# Substitutions in a nanobody against zebrafish Nectin 1b

The target was the Ig-like V-type domain of Nectin 1b from Danio rerio. The site lay mostly on its β-strands, with a few loop residues, and mixed polar with hydrophobic side chains.

Target sequence: GDTVELKCLFINGKPPVKISQVTWQKLINGTKQNVAIANPALGVSVLTPFKDRVSFKHPAVRQRTPSSLEDTTIVFSSLRLSDEAAYICEYTTFPAGNRENMVNLT

Starting nanobody, 117 residues: QLQLVESGGGLVQAGGSMRLSCAASGSIYTYGGGWHRQAPGKQRELVAAIEGDGKFYDDSVKGRFTISRDNTKNTVYLQMNSLKVEDTAVYYCARKVYTLYESYDYWGQGTQVTVSS

The two are predicted to dock like this:
Amino acid sequence: GDTVELKCLFINGKPPVKISQVTWQKLINGTKQNVAIANPALGVSVLTPFKDRVSFKHPAVRQRTPSSLEDTTIVFSSLRLSDEAAYICEYTTFPAGNRENMVNLT
Amino acid sequence: QLQLVESGGGLVQAGGSMRLSCAASGSIYTYGGGWHRQAPGKQRELVAAIEGDGKFYDDSVKGRFTISRDNTKNTVYLQMNSLKVEDTAVYYCARKVYTLYESYDYWGQGTQVTVSS
């Protein structure tokens, strides 16, 4: 395959919450493998073995603000058959809580 | 590994003050922290939290409780003033650890706060 986007949007409520971290994970046989992490305090990371093939779609993710993490869509640029899986984008919020979206890559 | 040591609880009369401390030991730096409480027969509830420069307080404690952090001691404090009998609970410290690889929540063992009329 060529490229695909895995979309993840955080729709804030009222009162709004602060996004502390976004973690993209690949689900493999009931276990989670981290793919990419964005944290305003720490920066962004794409983990091996995804490092050269996965990126955040929007450069704003690197701006180190919680609002820049409301769209953390990732792009796979060199698809492999082994990439077919369920992926989770998890928003960790302040003062408490998290939210998850699951996206299948087929 | 991370261990949390809570201290400062005990018995106090209504209207009094008390300070809780939550020291983190070990080599892992913690970015934020918070205090939850659980009264008998009730669910655990968030009381106050701090992360970076941000602070949160439950409405029931605003104006009476103050959360603060001392990064040199890796310690989070909860100053509790104008205590009410309704504040009686076991108070649990929670701390968050973030890395560019993973995140963890750690919990203390709890400290009893009893407010007598």
């Amino acid at each position: 395959g060529d490229t695909v986007e895995l979309k993840c949007l955080f729709i804030n409520g009222k009162p709004p919450v602060k996004i502390s971290q976004v973690t993209w994970q690949k689900l493999i046989n009931g276990t989670k493998q981290n793919v990419a992490i964005a944290n305003p305090a720490l920066g962004v990371s794409v983990l091996t073995p995804f490092k050269d093939r996965v990126s955040f779609k929007h450069p704003a993710v690197r701006q180190r603000t919680p609002s820049s993490l409301e769209d953390t869509t990732i792009v796979f640029s060199s698809l492999r058959l082994s990439d077919e899986a369920a992926y989770i984008c998890e928003y960790t919020t302040f003062p408490a809580g998290n939210r998850e979206n699951m996206v299948n890559l087929t | 590994q991370l261990q949390l040591v809570e201290s400062g609880g005990g018995l106090v009369q209504a209207g009094g003050s008390m300070r809780l401390s939550c020291a983190a030991s070990g080599s892992i730096y913690t970015y934020g922290g918070g205090w939850h409480r659980q009264a008998p027969g009730k669910q655990r509830e968030l009381v106050a939290a701090i992360e970076g420069d941000g602070k949160f307080y439950d409405d029931s404690v605003k104006g009476r409780f103050t959360i603060s952090r001392d990064n040199t001691k890796n310690t989070v404090y909860l100053q509790m003033n104008s205590l009410k009998v309704e504040d009686t609970a076991v108070y649990y410290c929670a701390r968050k650890v973030y890395t560019l690889y993973e995140s963890y929540d750690y919990w203390g063992q709890g400290t009893q706060v009893t407010v007598s009329s």

All structures and binding changes were computed by structure prediction rather than measured. Numbering runs sequentially along each chain, without an antibody scheme.

In the starting binder, Ala49, Glu51 and Phe56 of CDR2 lay against target Phe94, with Phe56 and framework Leu46 against target Pro95. Glu51 also hydrogen-bonded to target Ser20. CDR1 met target Ala41 through Tyr31, while CDR3 engaged through Tyr98, Leu100 and Tyr101. Each step was made from, and compared with, the best design so far, called the parent.

## Step 1: L100F and Y101R

The predicted interaction with the target was essentially unaffected by L100F with Y101R. Leu100 had rested on target Leu42, Val44 and Ser45, whereas Phe100 kept only Leu42. Arg101 preserved a backbone hydrogen bond to target Asn34 but lost the tyrosine's contact with Leu47. Neither substitution was kept.

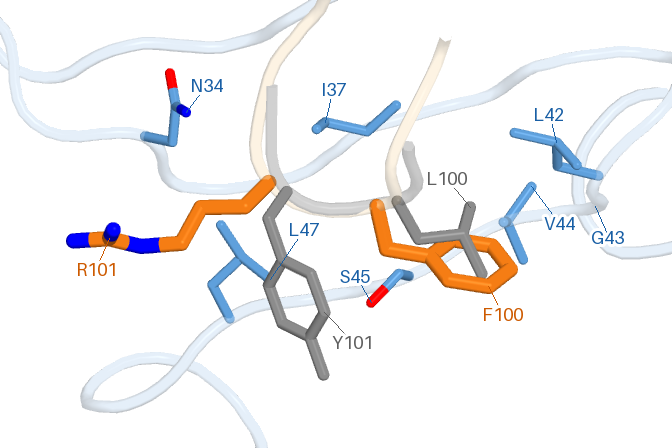
L100F and Y101R, with old side chains gray, new ones orange, and target residues including Asn34, Leu42 and Leu47 blue. These views use one predicted model apiece and draw its polar contacts as dashes; the text counts only contacts that most of the models share.

## Step 2: E51I

Computed affinity following E51I turned out lower. Isoleucine cannot reproduce the glutamate's side-chain hydrogen bond to target Ser20, a plausible cause, although the variant could not be placed reliably.

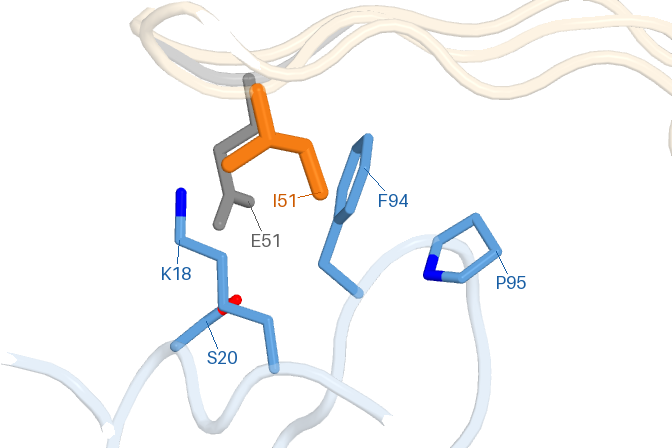
E51I laid onto the parent's pose, near target Lys18, Ser20 and Phe94.

## Step 3: G54D and E102S

The variant with G54D and E102S looked like a better binder in the model and became the parent. Gly54 had only grazed target Phe94, whereas Asp54 packed against it and formed a salt bridge with target Lys18. Glu102 had skimmed target Asn34 and Ile37, whereas Ser102 made a backbone hydrogen bond to target Gln21. The charge pair offered an attractive explanation, but neither substitution was tested alone.

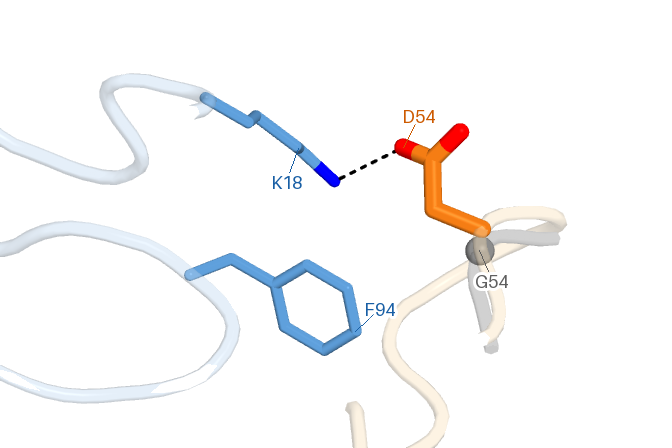
G54D beside target Lys18 and Phe94.

## Step 4: E51D and Y101R

Compared with the parent, the binder carrying E51D and Y101R showed a predicted loss of affinity. In the parent, Glu51 now also formed a salt bridge with target Lys18, and Tyr101 lay on target Leu47. The variant had no dependable pose. Aspartate retains the charge but may have been too short, though Y101R confounded that reading.

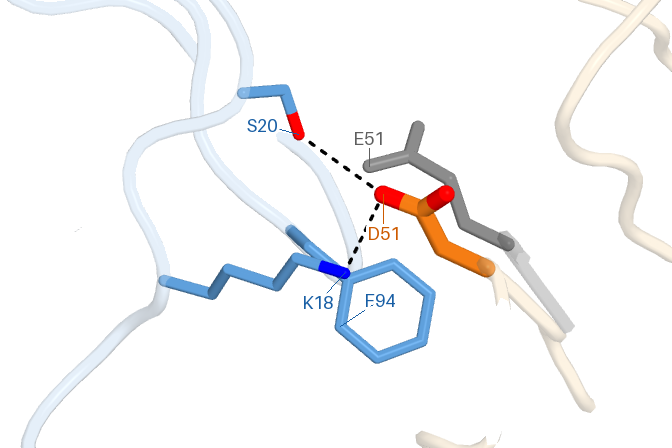
E51D with target Lys18, Ser20 and Phe94.

## Step 5: F56N and S102R

The takeaway for F56N with S102R was that modelled binding deteriorated. Asn56 still met target Phe94 and Pro95, but offered a small polar group in place of an aromatic ring. Arg102 lost the backbone hydrogen bond to target Gln21. Either change could have been responsible.

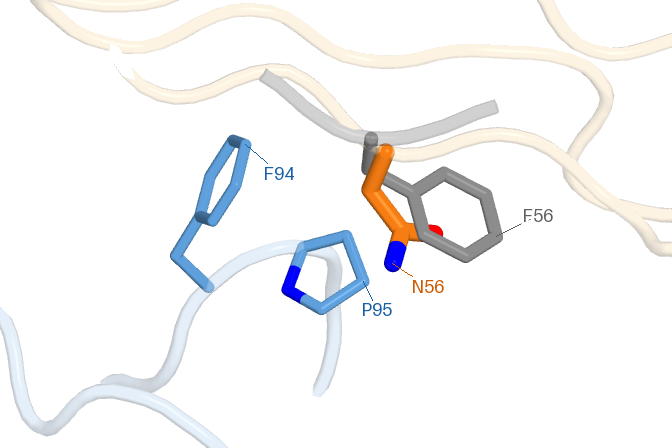
F56N beside target Phe94 and Pro95.

## Step 6: F56Y

Introducing F56Y left predicted affinity about the same, and the parent stayed. Tyrosine covered target Phe94 and Pro95 as phenylalanine had, suggesting that this hydrophobic patch accepted either ring.

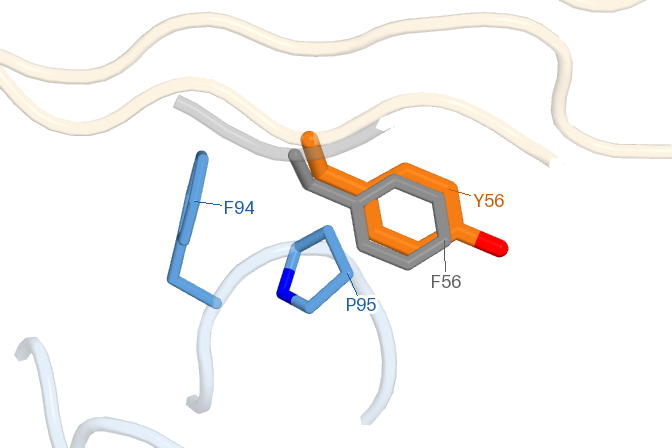
F56Y beside target Phe94 and Pro95.

## Step 7: Y98H and L100Y

With Y98H and L100Y, the computed interaction suffered. Tyr98 had packed against target Ser20 and Gln21, which His98 only brushed. Binder position 100 exchanged target Leu42 for Ser45. This pair alone could not show which change mattered.

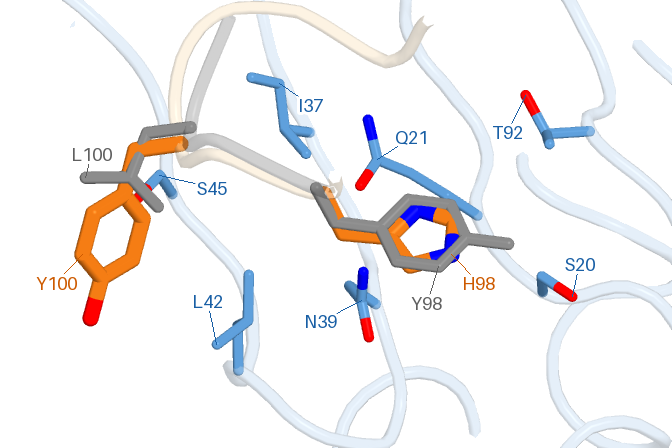
Y98H and L100Y among target Ser20, Gln21, Leu42 and Ser45.

## Step 8: Y98H

Predicted affinity after Y98H alone came out lower. His98 settled on target Thr92 instead of Ser20 and Gln21. The smaller, more polar ring probably covered this strand surface less well.

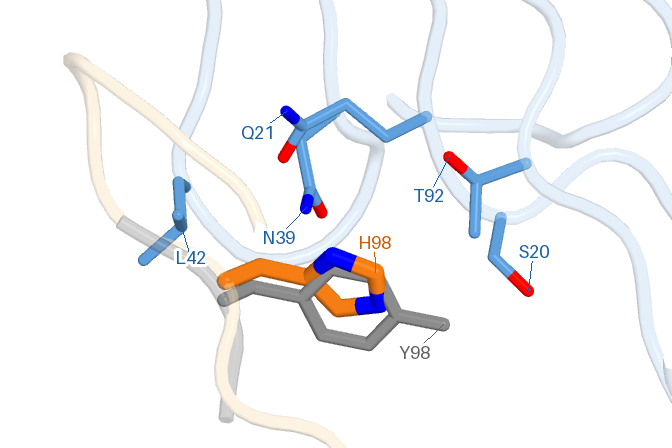
Y98H with target Ser20, Gln21 and Thr92.

## Step 9: L100Y

The L100Y variant was modelled as neither a better nor a worse binder and was not kept. Tyr100 gave up the leucine's packing on target Leu42 and only grazed Ile37 and Leu47. This tolerance pointed to Y98H as the liability in step 7.

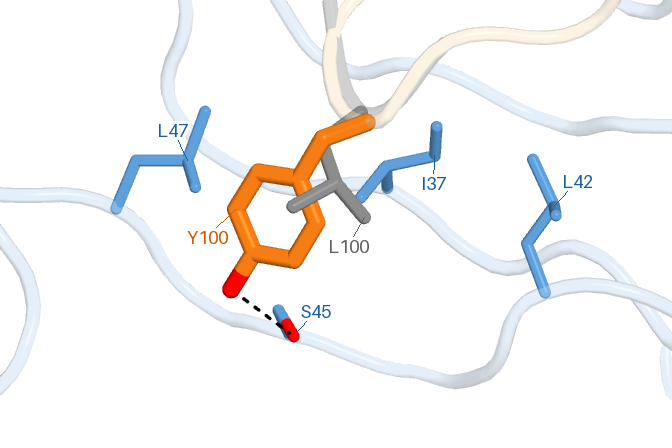
L100Y among target Ile37, Leu42, Ser45 and Leu47.

## Step 10: I50L

Relative to the parent, the binder carrying I50L showed no clear change in expected affinity and was set aside. Both isomers made only marginal contact with target Phe94, so the interface was scarcely altered.

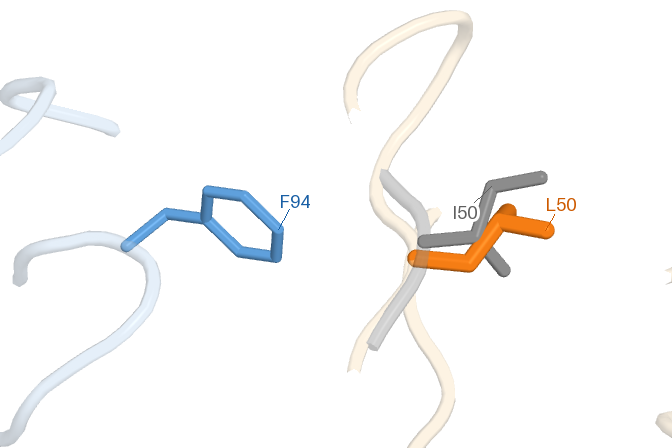
I50L near target Phe94.

## Step 11: S103L

For S103L, predicted binding held steady, and the parent remained. Leu103 packed against target Thr92, which serine had hardly reached. Elsewhere, binder Leu100 gained target Val44 while binder Tyr31 lost target Ala41, so the changes may have cancelled.

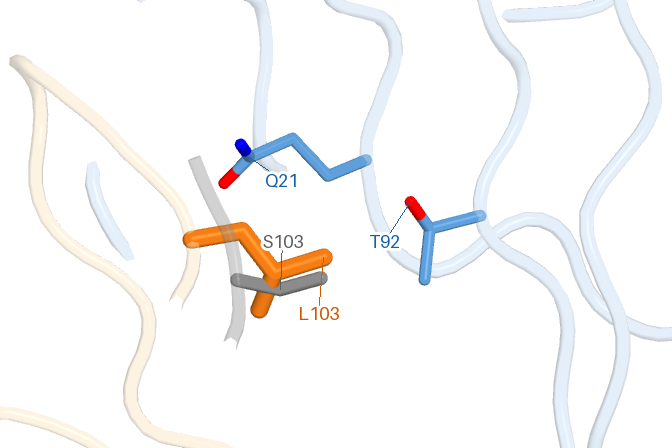
S103L near target Gln21 and Thr92.

## Step 12: E51T

Introducing E51T sharply decreased predicted affinity. Glu51 had bonded to target Lys18 and Ser20 while lying against Phe94, and the variant could not be positioned with confidence. Threonine is polar, but apparently lacked the necessary reach or charge.

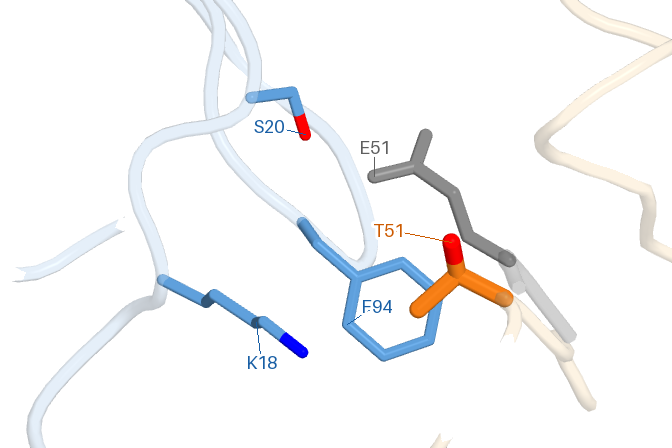
E51T with target Lys18, Ser20 and Phe94.

## Step 13: K55T

With K55T, the modelled interaction was essentially unaffected. Lysine and threonine both sat at the fringe of target Phe94. Binder Leu100 gained a backbone hydrogen bond to target Ser45 without evident benefit, and the parent stayed.

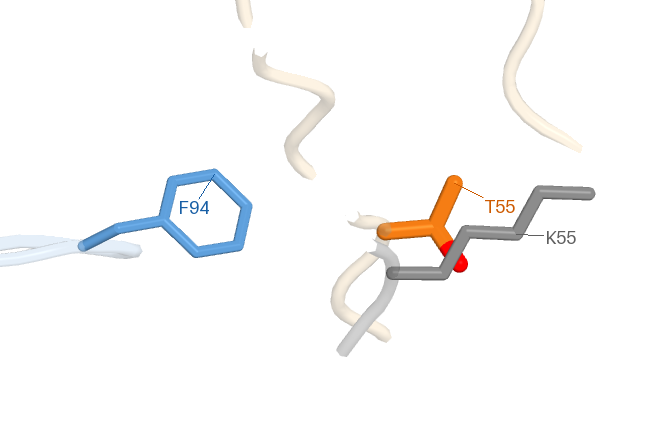
K55T near target Phe94.

## Step 14: G32S

Computed affinity following G32S turned out much higher, and this variant became the parent. Gly32 had made no consistent contact, and Ser32 only brushed target Phe94 and Pro95, so direct contact explained little. Elsewhere, binder Thr30 gained target Leu42, binder Leu100 gained packing on target Val44 and a backbone hydrogen bond to Ser45, and binder Tyr31 left target Ala41. Serine is less flexible than glycine and may have steadied CDR1 and the neighbouring CDR3.

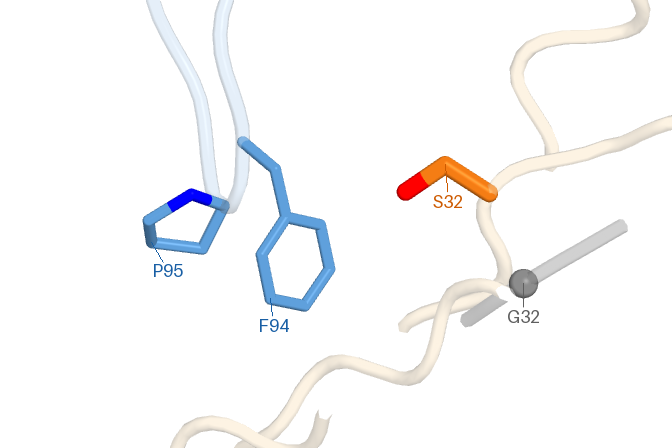
G32S near target Phe94 and Pro95.

## Step 15: Y101R

The Y101R variant looked like a better binder in the prediction and became the parent. Arg101 kept the backbone hydrogen bond to target Asn34 and lost the packing on Leu47, which did not explain the gain. In steps 1 and 4, the accompanying substitutions or the earlier parents may have hidden any benefit.

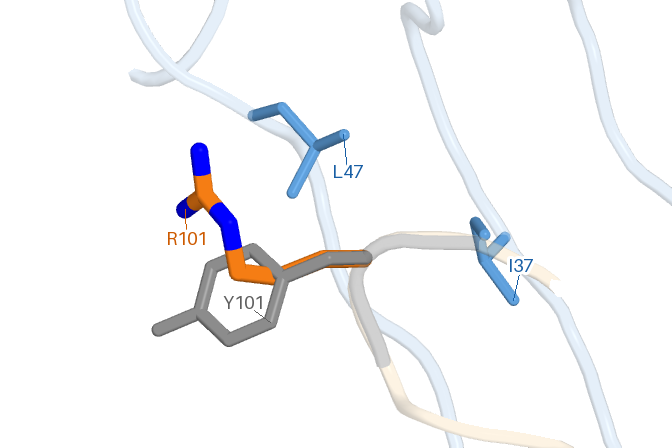
Y101R near target Ile37 and Leu47.

## Step 16: K55F

Against the new parent, the binder carrying K55F showed little change in predicted affinity and was not kept. Phenylalanine, like lysine and threonine, hardly reached target Phe94, consistent with a peripheral position.

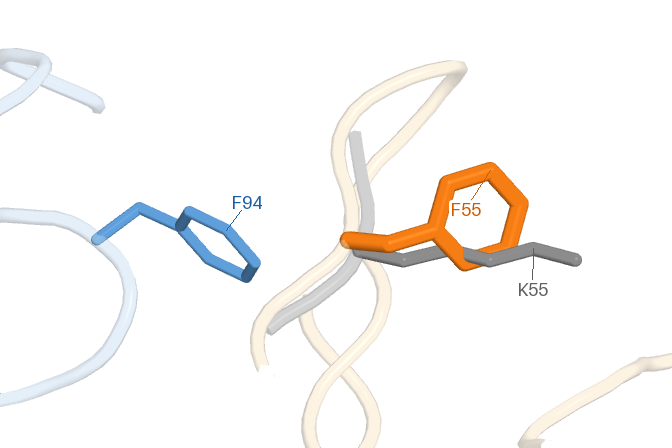
K55F near target Phe94.

## Step 17: E51I

The result for E51I on this parent was that computed binding deteriorated severely. The substitution removed the carboxylate that engaged target Lys18 and Ser20, and again no reliable pose emerged. Gains elsewhere had evidently not made the glutamate dispensable.

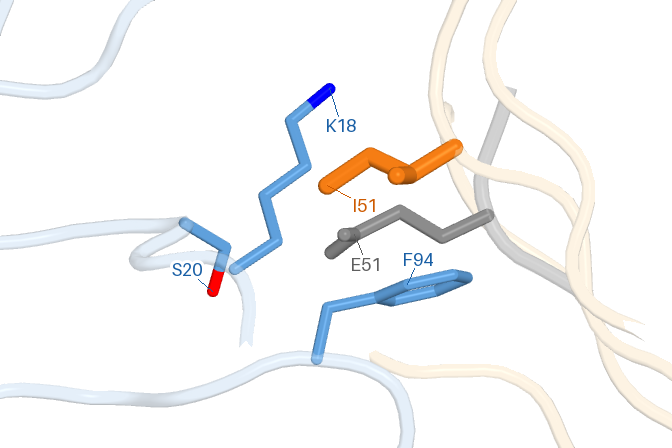
E51I with target Lys18, Ser20 and Phe94.

## Step 18: Y98S and T99D

Introducing Y98S and T99D greatly decreased expected affinity. Ser98 hydrogen-bonded to target Gln21 but lost the tyrosine's packing across Ser20, Gln21 and Thr92. Asp99 lacked even the threonine's glancing contacts. Binder Thr30 and Lys96 also came away from target Leu42 and Thr92, respectively. Losing the ring probably mattered, although T99D was not tested separately.

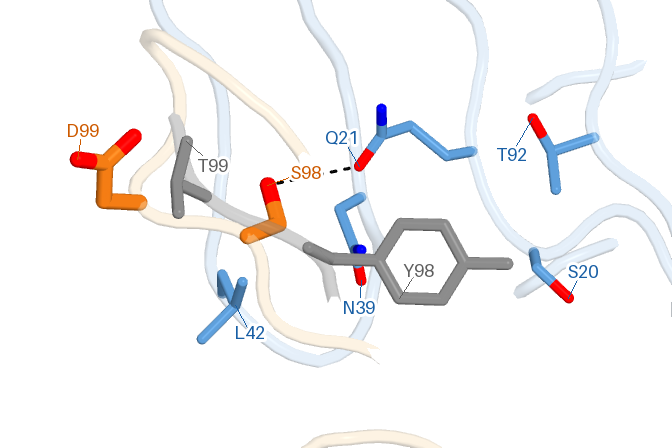
Y98S and T99D among target Ser20, Gln21, Leu42 and Thr92.

## Step 19: Y98H

With Y98H on this parent, the predicted interaction suffered badly. His98 retained target Gln21 and Thr92 but lost Ser20, and binder Thr30 left target Leu42. A new hydrogen bond from binder Ser103 to target Gln21 did not compensate. Every replacement of Tyr98 had lost the packing on target Ser20, suggesting that the tyrosine's reach mattered.

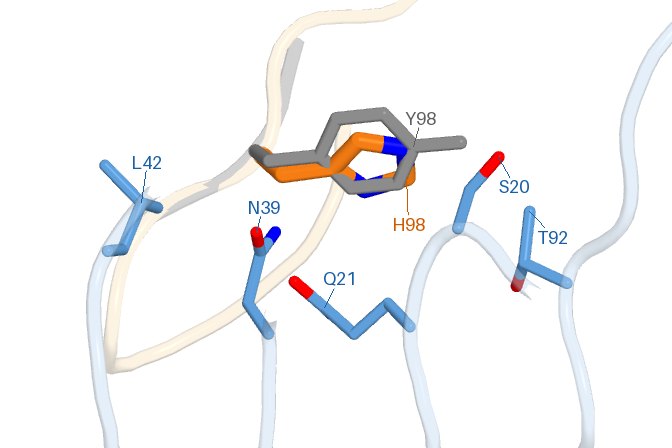
Y98H with target Ser20, Gln21, Leu42 and Thr92.

## The final design: G32S, G54D, Y101R and E102S

The best design was the one from step 15. It was predicted to bind far better than the start, with a confidently modelled interface.

Final sequence: QLQLVESGGGLVQAGGSMRLSCAASGSIYTYSGGWHRQAPGKQRELVAAIEGDDKFYDDSVKGRFTISRDNTKNTVYLQMNSLKVEDTAVYYCARKVYTLRSSYDYWGQGTQVTVSS

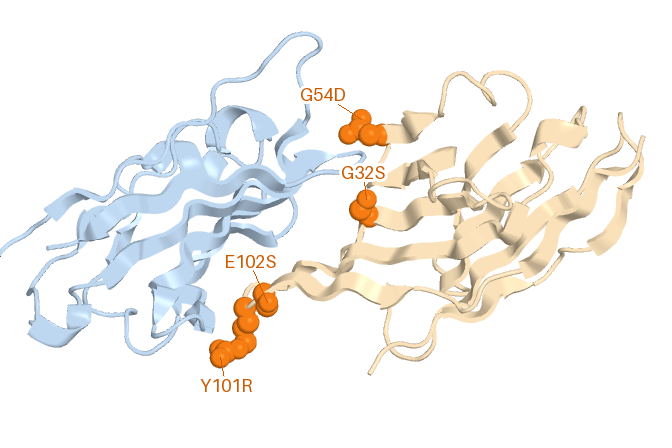
The final complex, with the target pale blue, the binder pale orange, and side chains that differ from the start as orange spheres.

The predictions favored an acidic and aromatic CDR2. Binder Glu51 engaged target Lys18 and Ser20, and binder Asp54, introduced together with Ser102, also paired with that lysine. Phenylalanine or tyrosine at binder position 56 suited target Phe94 and Pro95, a patch shared with binder Leu46 and Ala49.

In CDR3, the predictions favored tyrosine at 98, spanning target Ser20, Gln21 and Thr92, with Arg101 and Ser102 hydrogen-bonding to target Asn34 in the final model. In CDR1, they strongly preferred serine to glycine at 32, probably for indirect reasons. Binder positions 50, 55, 100 and 103 tolerated the single substitutions tried, without gain.

The changes to avoid were those that shortened or neutralized binder Glu51 or shrank binder Tyr98, along with the combination of F56N and S102R. Above all, the predictions favored a long acidic side chain at target Lys18 and Ser20, with a large aromatic ring on the adjacent strand surface.